# Editing a minibinder against flagellar assembly factor FliW

The target is flagellar assembly factor FliW from Microbacteriaceae.

Target sequence: MTAPVRTPHAAVTFVTPPPGFAPHVRFALDDVLGADGLFALRAEDDPDIRLFVVDSTVYVPDYAPEVHTEDLDAIGAAEPDDVLVLVVATIDGGSPVVNLMAPVLVGRESGLASQVILDGDDWPLRARLGSLAS

Starting minibinder: MSRIEKLAKVLKEEIKELKAKGIPADGESLINAIHAKKRLKKTGDKELEEEVLKPYEESKKIYGERFKKNYDEVDKIIKQ

Co-folded model of the target and the binder:
Amino acid sequence: MTAPVRTPHAAVTFVTPPPGFAPHVRFALDDVLGADGLFALRAEDDPDIRLFVVDSTVYVPDYAPEVHTEDLDAIGAAEPDDVLVLVVATIDGGSPVVNLMAPVLVGRESGLASQVILDGDDWPLRARLGSLAS
Amino acid sequence: MSRIEKLAKVLKEEIKELKAKGIPADGESLINAIHAKKRLKKTGDKELEEEVLKPYEESKKIYGERFKKNYDEVDKIIKQ
């Protein structure tokens, strides 16, 4: 890689492979320079397997997913402050769009991760962030 | 530049570079297809199916041979 040194790698291990990405559980979570809280989540075994995720506290401050105790336990987190809540992001029509139905939870100390599908209809599968065309 | 405008700019450039290399930039389409199907079973929201499953099928046309295992896994899940 000829680019300047990026922020440190964080290694995350999914408790089970993200759906659609079996058998991959070991991922690198890399900061993407130029936008705070934007990361690339890349499978260590196949770097072409990758997603963009954003820190929900940076971009969706009102996001308050109801996370069950079982999900926290699975990633080694005792409390919400121990969890990095990421949401999958893309671009559609010039605007960032995020999936608020299925956050990726990362235990900050454990490095264990899980993608959780939230119950109910409180959060949309495709939320368009307010960036904008104008 | 606002935070969201910076995010949009950076995401656009990253996705453009991946597409130029033939690497799927829309792995979210696989995940979204699975989650949309789960929500459809609960709600029957046909617009959600069109908004999400159609783009998934188009992504599969482009990348389905290169990433056959991934798309086969998703197809099994959403057909349950």

Every structure and effect described here comes from computational prediction, not from measurement.

## Isoleucine 15 to lysine

The first variant puts lysine in place of the binder's Ile15, which rests on target Phe52 and Ile91 from helix 1. Predicted binding is unchanged, and the starting design remains the incumbent. Lysine still reaches Ile91, so its hydrocarbon stem may be an adequate substitute.

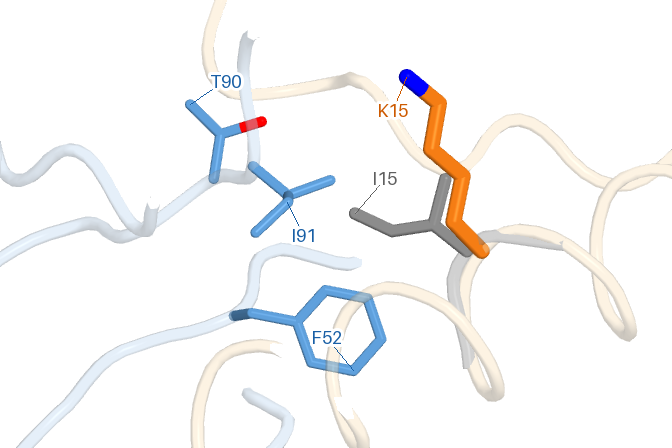
Isoleucine 15 to lysine near target Phe52 and Ile91, with the old side chain gray, the new one orange and target residues blue. Each close-up shows one of several predicted models, with close polar atoms joined by dashes; the text counts only contacts that most of the models share.

## Arginine 3 to tryptophan, asparagine 32 to phenylalanine

Binder Arg3, in helix 1, lies against target Val58 and Tyr59, while Asn32, in helix 2, hydrogen bonds to target Asn99. With both made aromatic, predicted affinity holds level and the incumbent stays. Tryptophan only grazes its neighbors, but phenylalanine meets target Thr90, Asn99, Leu125 and Arg126. Gains and losses may cancel.

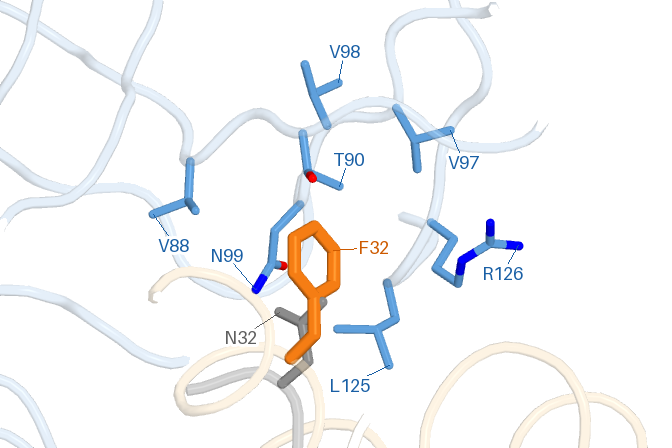
Asparagine 32 to phenylalanine, with target Thr90, Asn99, Leu125 and Arg126.

## Leucine 7 to lysine, leucine 18 to phenylalanine

Both edits fall in helix 1, where Leu7 nestles among target Leu38, Val54, Tyr59 and Pro96, and Leu18 touches target Arg50 and Phe52. Predicted affinity falls sharply, and the variant is dropped. The binder cannot be placed reliably on the target. Burying a charge in Leu7's greasy site is a plausible cause, though the phenylalanine may contribute.

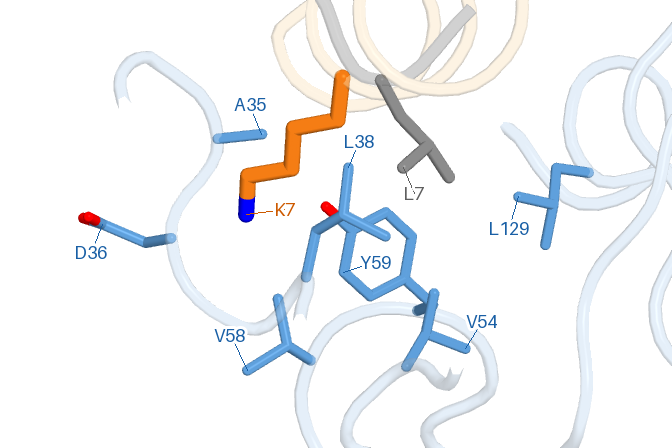
Leucine 7 to lysine, with target Leu38, Val54 and Tyr59.

## Leucine 18 to proline, glutamate 51 to leucine

Here Leu18, beside target Arg50 and Phe52, changes along with helix 3's Glu51, which forms a salt bridge with target Arg126. The pair is predicted to bind worse and is set aside. Neither new residue keeps a steady contact, and the binder shifts. Proline tends to disrupt helices and leucine cannot pair with a charge, so either could be responsible.

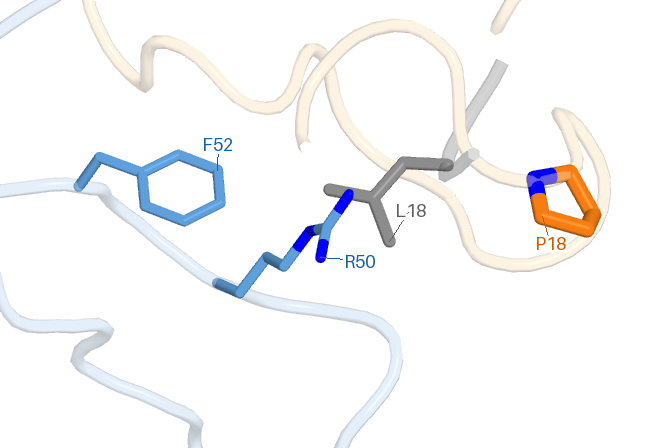
Leucine 18 to proline, with target Arg50 and Phe52.

## Phenylalanine 67 to methionine

Binder Phe67, in the loop before helix 4, leans on target Asp48 and Ile49. Methionine outperforms it in silico by a wide margin, giving a new incumbent. Met67 touches only Asp48, but binder Pro24 and Arg66 now press against that residue too, as Ile23 lets go. Binder Lys38 also reaches target Met101. The slimmer, flexible side chain may let its neighbors settle closer.

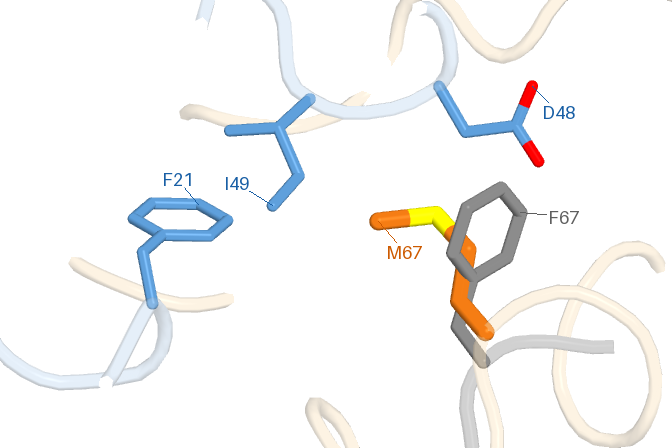
Phenylalanine 67 to methionine, with target Asp48 and Ile49.

## Proline 24 to alanine, isoleucine 31 to valine

This variant trims Pro24, in the binder loop against target Asp48, and Ile31, which contacts target Phe21, Leu51 and Gln115 from helix 2. Predicted binding is greatly reduced, so neither edit is kept. Alanine hardly reaches Asp48, and valine loses Gln115. The smaller side chains probably loosen the fit, but their effects cannot be separated here.

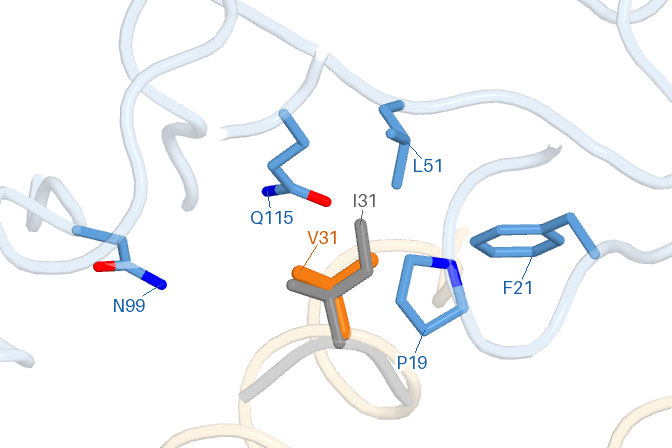
Isoleucine 31 to valine, with target Phe21, Leu51 and Gln115.

## Isoleucine 4 to threonine, lysine 38 to glutamate

Early in helix 1, Ile4 contacts target Pro96, Leu129 and Gly130. In helix 2, Lys38 lies on target Met101 and Ile117. Predicted affinity rises with the two edits, and the variant becomes the incumbent. Threonine loses Gly130 and glutamate only brushes lysine's partners, so the contacts do not explain the gain.

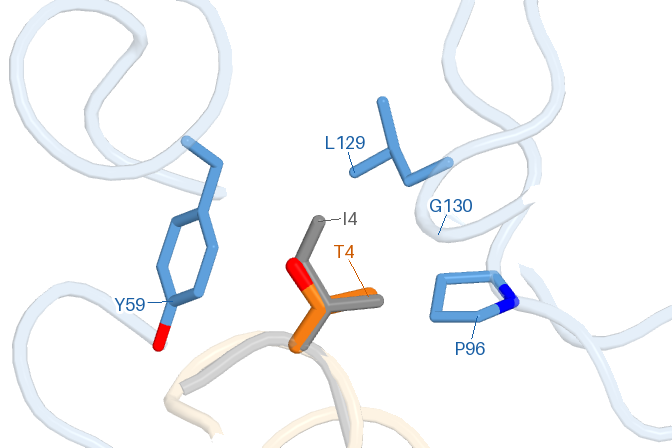
Isoleucine 4 to threonine, with target Pro96, Leu129 and Gly130.

## Proline 24 to histidine, asparagine 32 to glycine

Binder Pro24 sits against target Asp48, and Asn32 hydrogen bonds to target Asn99 while touching Leu125. Replacing both is strongly disfavored by the calculation, and the incumbent stands. Histidine adds hydrogen bonds to Asp48, but binder Arg66 loses its packing there, and glycine gives up the Asn99 bond. Losing proline's rigidity or putting a flexible glycine in helix 2 could outweigh the new bonds.

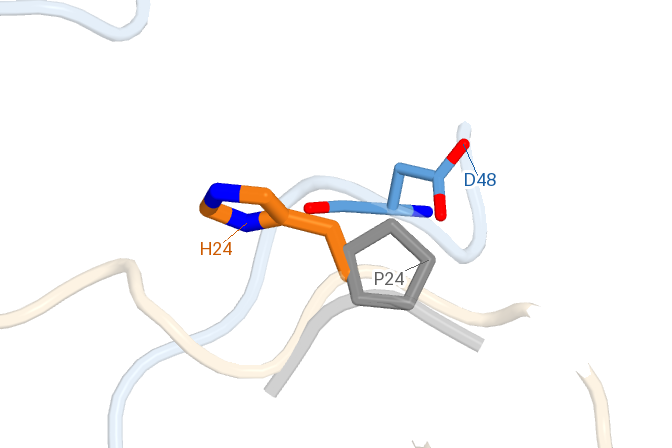
Proline 24 to histidine, with target Asp48.

## Isoleucine 34 to alanine, alanine 36 to leucine

In helix 2, Ile34 rests on target Pro19 and Ala36 just skims target Leu125. Shrinking one and enlarging the other is predicted to bind much worse, and both edits are discarded. The new residues keep similar contacts, but binder His35, between them, loses its hydrogen bond to target Asn99 and its contact with Leu125. The pair may disturb how this helix sits.

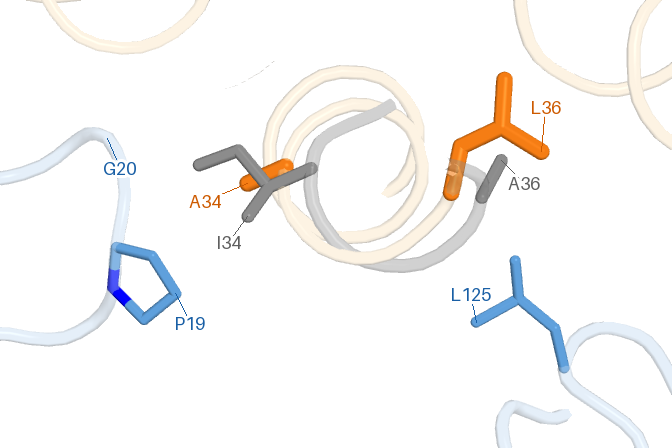
Isoleucine 34 to alanine and alanine 36 to leucine, with target Pro19 and Leu125.

## Threonine 4 to isoleucine, leucine 11 to isoleucine

Binder Thr4 touches target Pro96 and Leu129, while Leu11, midway along helix 1, spans target Leu38, Phe52, Ala89, Thr90 and Ile91. The calculation rates the double isoleucine variant about equal to the incumbent, which stays. Ile4 adds target Tyr59. Ile11 loses Ala89 and Thr90 but keeps the larger hydrophobic partners, which may be enough.

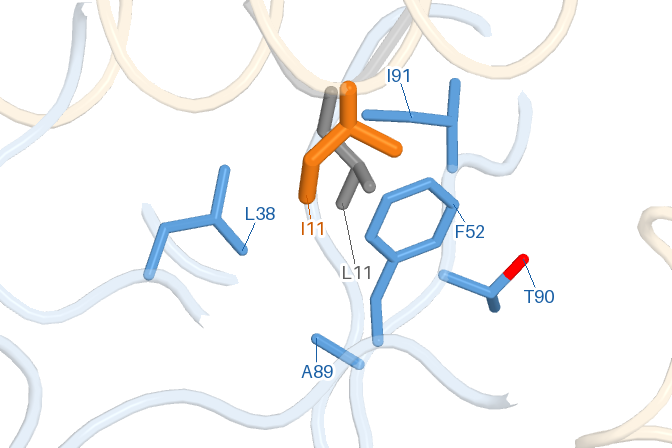
Leucine 11 to isoleucine, with target Leu38, Phe52, Ala89, Thr90 and Ile91.

## Leucine 7 to methionine, asparagine 70 to aspartate

Binder Leu7 fills the site lined by target Leu38, Val54, Tyr59 and Pro96. Asn70, in helix 4, hydrogen bonds to the backbone of target Gly20. This variant underperforms in silico and is not carried forward. Methionine keeps all of leucine's partners and adds Ala35. Aspartate, however, brings a negative charge near target Asp46, and binder Glu73 loses its hydrogen bonds to the target backbone. Repulsion is a reasonable but untested explanation.

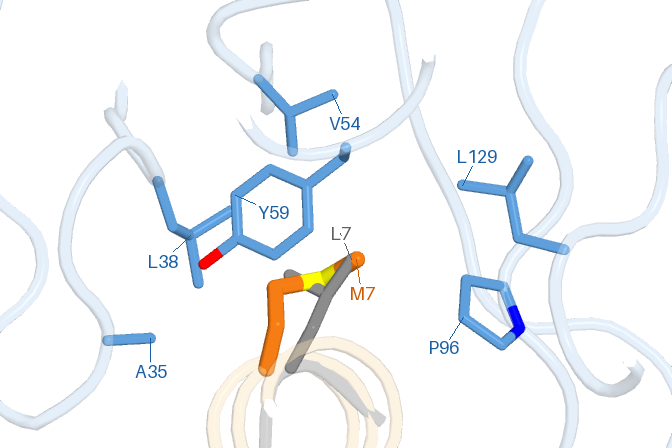
Leucine 7 to methionine, with target Ala35, Leu38, Val54, Tyr59 and Pro96.

## Arginine 66 to proline, glutamate 73 to phenylalanine

Arg66, at the end of helix 3, forms a salt bridge with target Asp48. Glu73, in helix 4, hydrogen bonds to the backbone of target Gly20 and Ala22. With both replaced, predicted affinity falls steeply and the incumbent is retained. Proline makes no lasting target contact, and phenylalanine merely lies against Gly20. Removing polar links at both sites probably costs more than the ring can return.

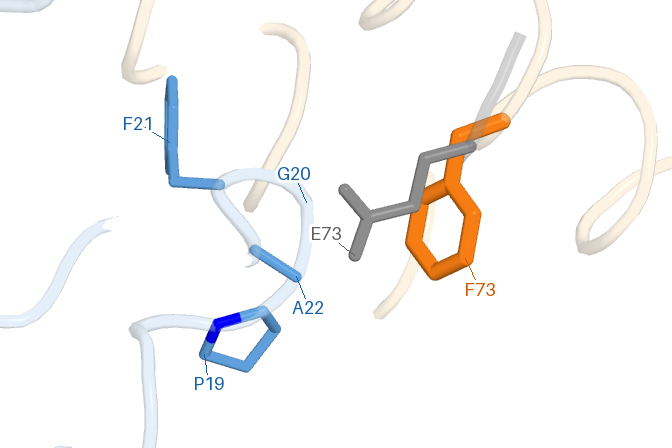
Glutamate 73 to phenylalanine, with target Gly20, Phe21 and Ala22.

## Leucine 11 to isoleucine, leucine 18 to aspartate

These two leucines of helix 1 share target Phe52, with Leu11 also reaching the strand from Ala89 to Ile91, and Leu18 touching Arg50. Predicted binding is reduced, and the variant is rejected. Ile11 again loses Ala89 and Thr90, while Asp18 forms salt bridges with target Arg42 and Arg50. Since Ile11 was tolerated earlier, aspartate is the likelier cause. Its charge pairs may not compensate for lost hydrophobic cover on Phe52 and its weaker helix preference.

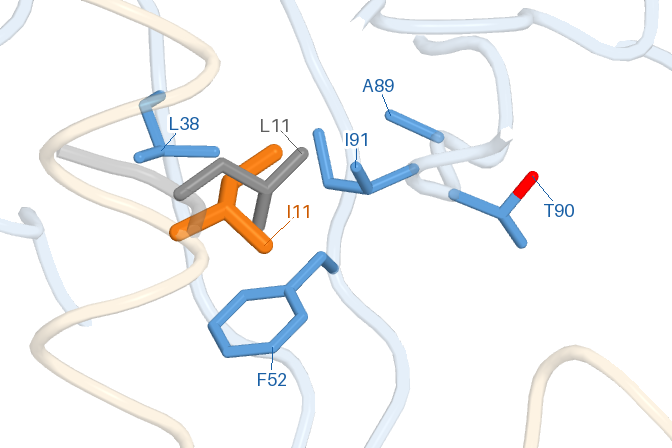
Leucine 11 to isoleucine, with target Leu38, Phe52 and Ile91.

## Threonine 4 to isoleucine

This time Thr4, against target Pro96 and Leu129, changes alone. Predicted affinity is about the same, so threonine stays. Isoleucine regains target Gly130 to no evident benefit. This suggests that the earlier gain from editing positions 4 and 38 came mainly from lysine 38 to glutamate.

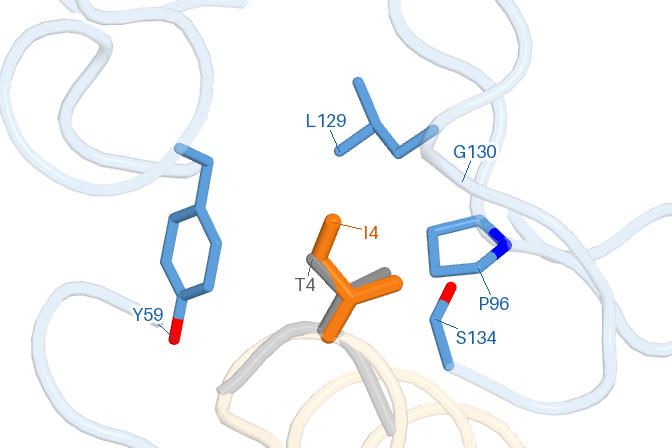
Threonine 4 to isoleucine, with target Pro96, Leu129 and Gly130.

## Isoleucine 15 to lysine

In the current incumbent, binder Ile15 touches only target Phe52. Lysine leaves predicted binding unchanged once more and is not adopted. It keeps the Phe52 contact, consistent with an edge position where a charged tip can remain in water.

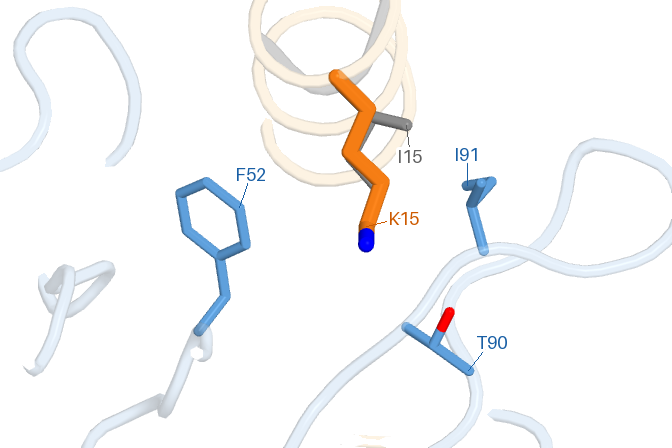
Isoleucine 15 to lysine, with target Phe52 and Ile91.

## Threonine 4 to isoleucine, glutamate 49 to leucine

The edit at Thr4, beside target Pro96 and Leu129, is now paired with one at Glu49, a helix 3 residue with no steady target contact. Predicted binding is improved, and both edits enter the incumbent. Ile4 picks up target Gly130, while Leu49 also stays clear of the target. Because isoleucine alone made no difference, the gain points to Leu49. The contacts do not explain it, though leucine might stabilize the binder's own fold.

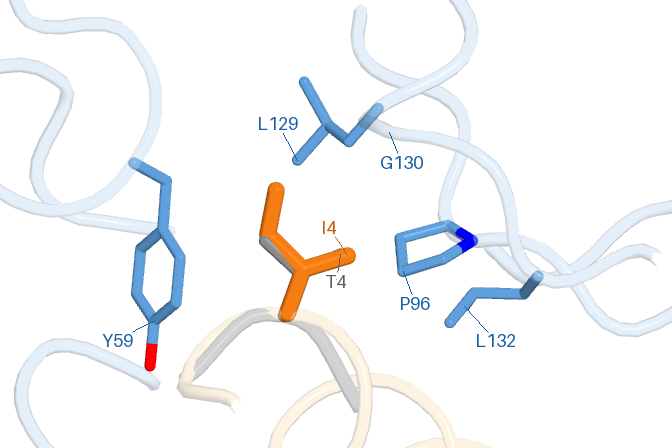
Threonine 4 to isoleucine, with target Pro96, Leu129 and Gly130.

## Isoleucine 4 to phenylalanine

Binder Ile4 lies across target Pro96, Leu129 and Gly130. Phenylalanine is neither favored nor disfavored by the calculation, so isoleucine remains. The ring trades Pro96 for target Tyr59, suggesting a site open enough to accept several shapes.

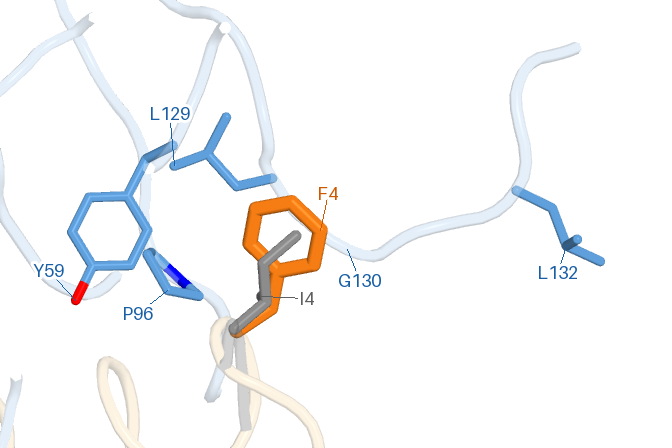
Isoleucine 4 to phenylalanine, with target Tyr59, Pro96, Leu129 and Gly130.

## Proline 24 to alanine

Pro24, the binder loop residue against target Asp48, is now edited alone. Alanine is predicted to bind worse, and proline is kept. Ala24 still touches Asp48 and even hydrogen bonds to it through its backbone, while binder Leu11 loses target Leu38. Every variant replacing this proline has fared worse, so its value may lie in holding the loop's shape.

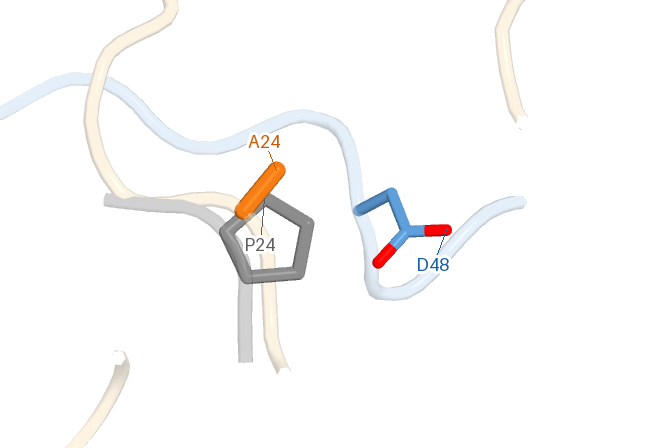
Proline 24 to alanine, with target Asp48.

## The final design

The best design is predicted to bind far better than the start, with a confidently modelled interface. It carries phenylalanine 67 to methionine, lysine 38 to glutamate and glutamate 49 to leucine. Position 4 is back to its original isoleucine.

Final sequence: MSRIEKLAKVLKEEIKELKAKGIPADGESLINAIHAKERLKKTGDKELLEEVLKPYEESKKIYGERMKKNYDEVDKIIKQ

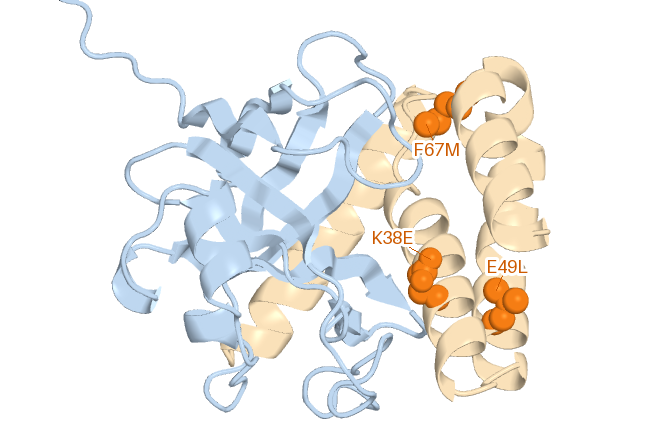
The final complex, with the target pale blue, the binder pale orange and side chains that differ from the start as orange spheres.

## What FliW wants from a binder

The predictions favor a hydrophobic face on helix 1, with binder Leu7, Leu11 and Leu18 covering the target surface around Leu38, Phe52, Val54 and Tyr59. Positions 4 and 15 are more forgiving. On helix 2, they favor keeping Ile31 and Ile34 against target Pro19 and its neighbors, with Asn32 and His35 hydrogen bonding to target Asn99.

Around target Asp48, the preferred combination is a rigid Pro24, a positive Arg66 and a flexible Met67, the clearest single gain. The best design also keeps Glu51 paired with target Arg126, and Asn70 and Glu73 against target Gly20. Glu38 and Leu49 appear helpful for reasons the contacts leave open.

The calculation disfavors replacing Pro24. From paired edits, and so less certainly, it also argues against charge at positions 7 and 18, an acid near target Asp46, proline or glycine within the helices, and trimming the isoleucines of helix 2. Extra hydrogen bonds or salt bridges do not by themselves mean better predicted binding.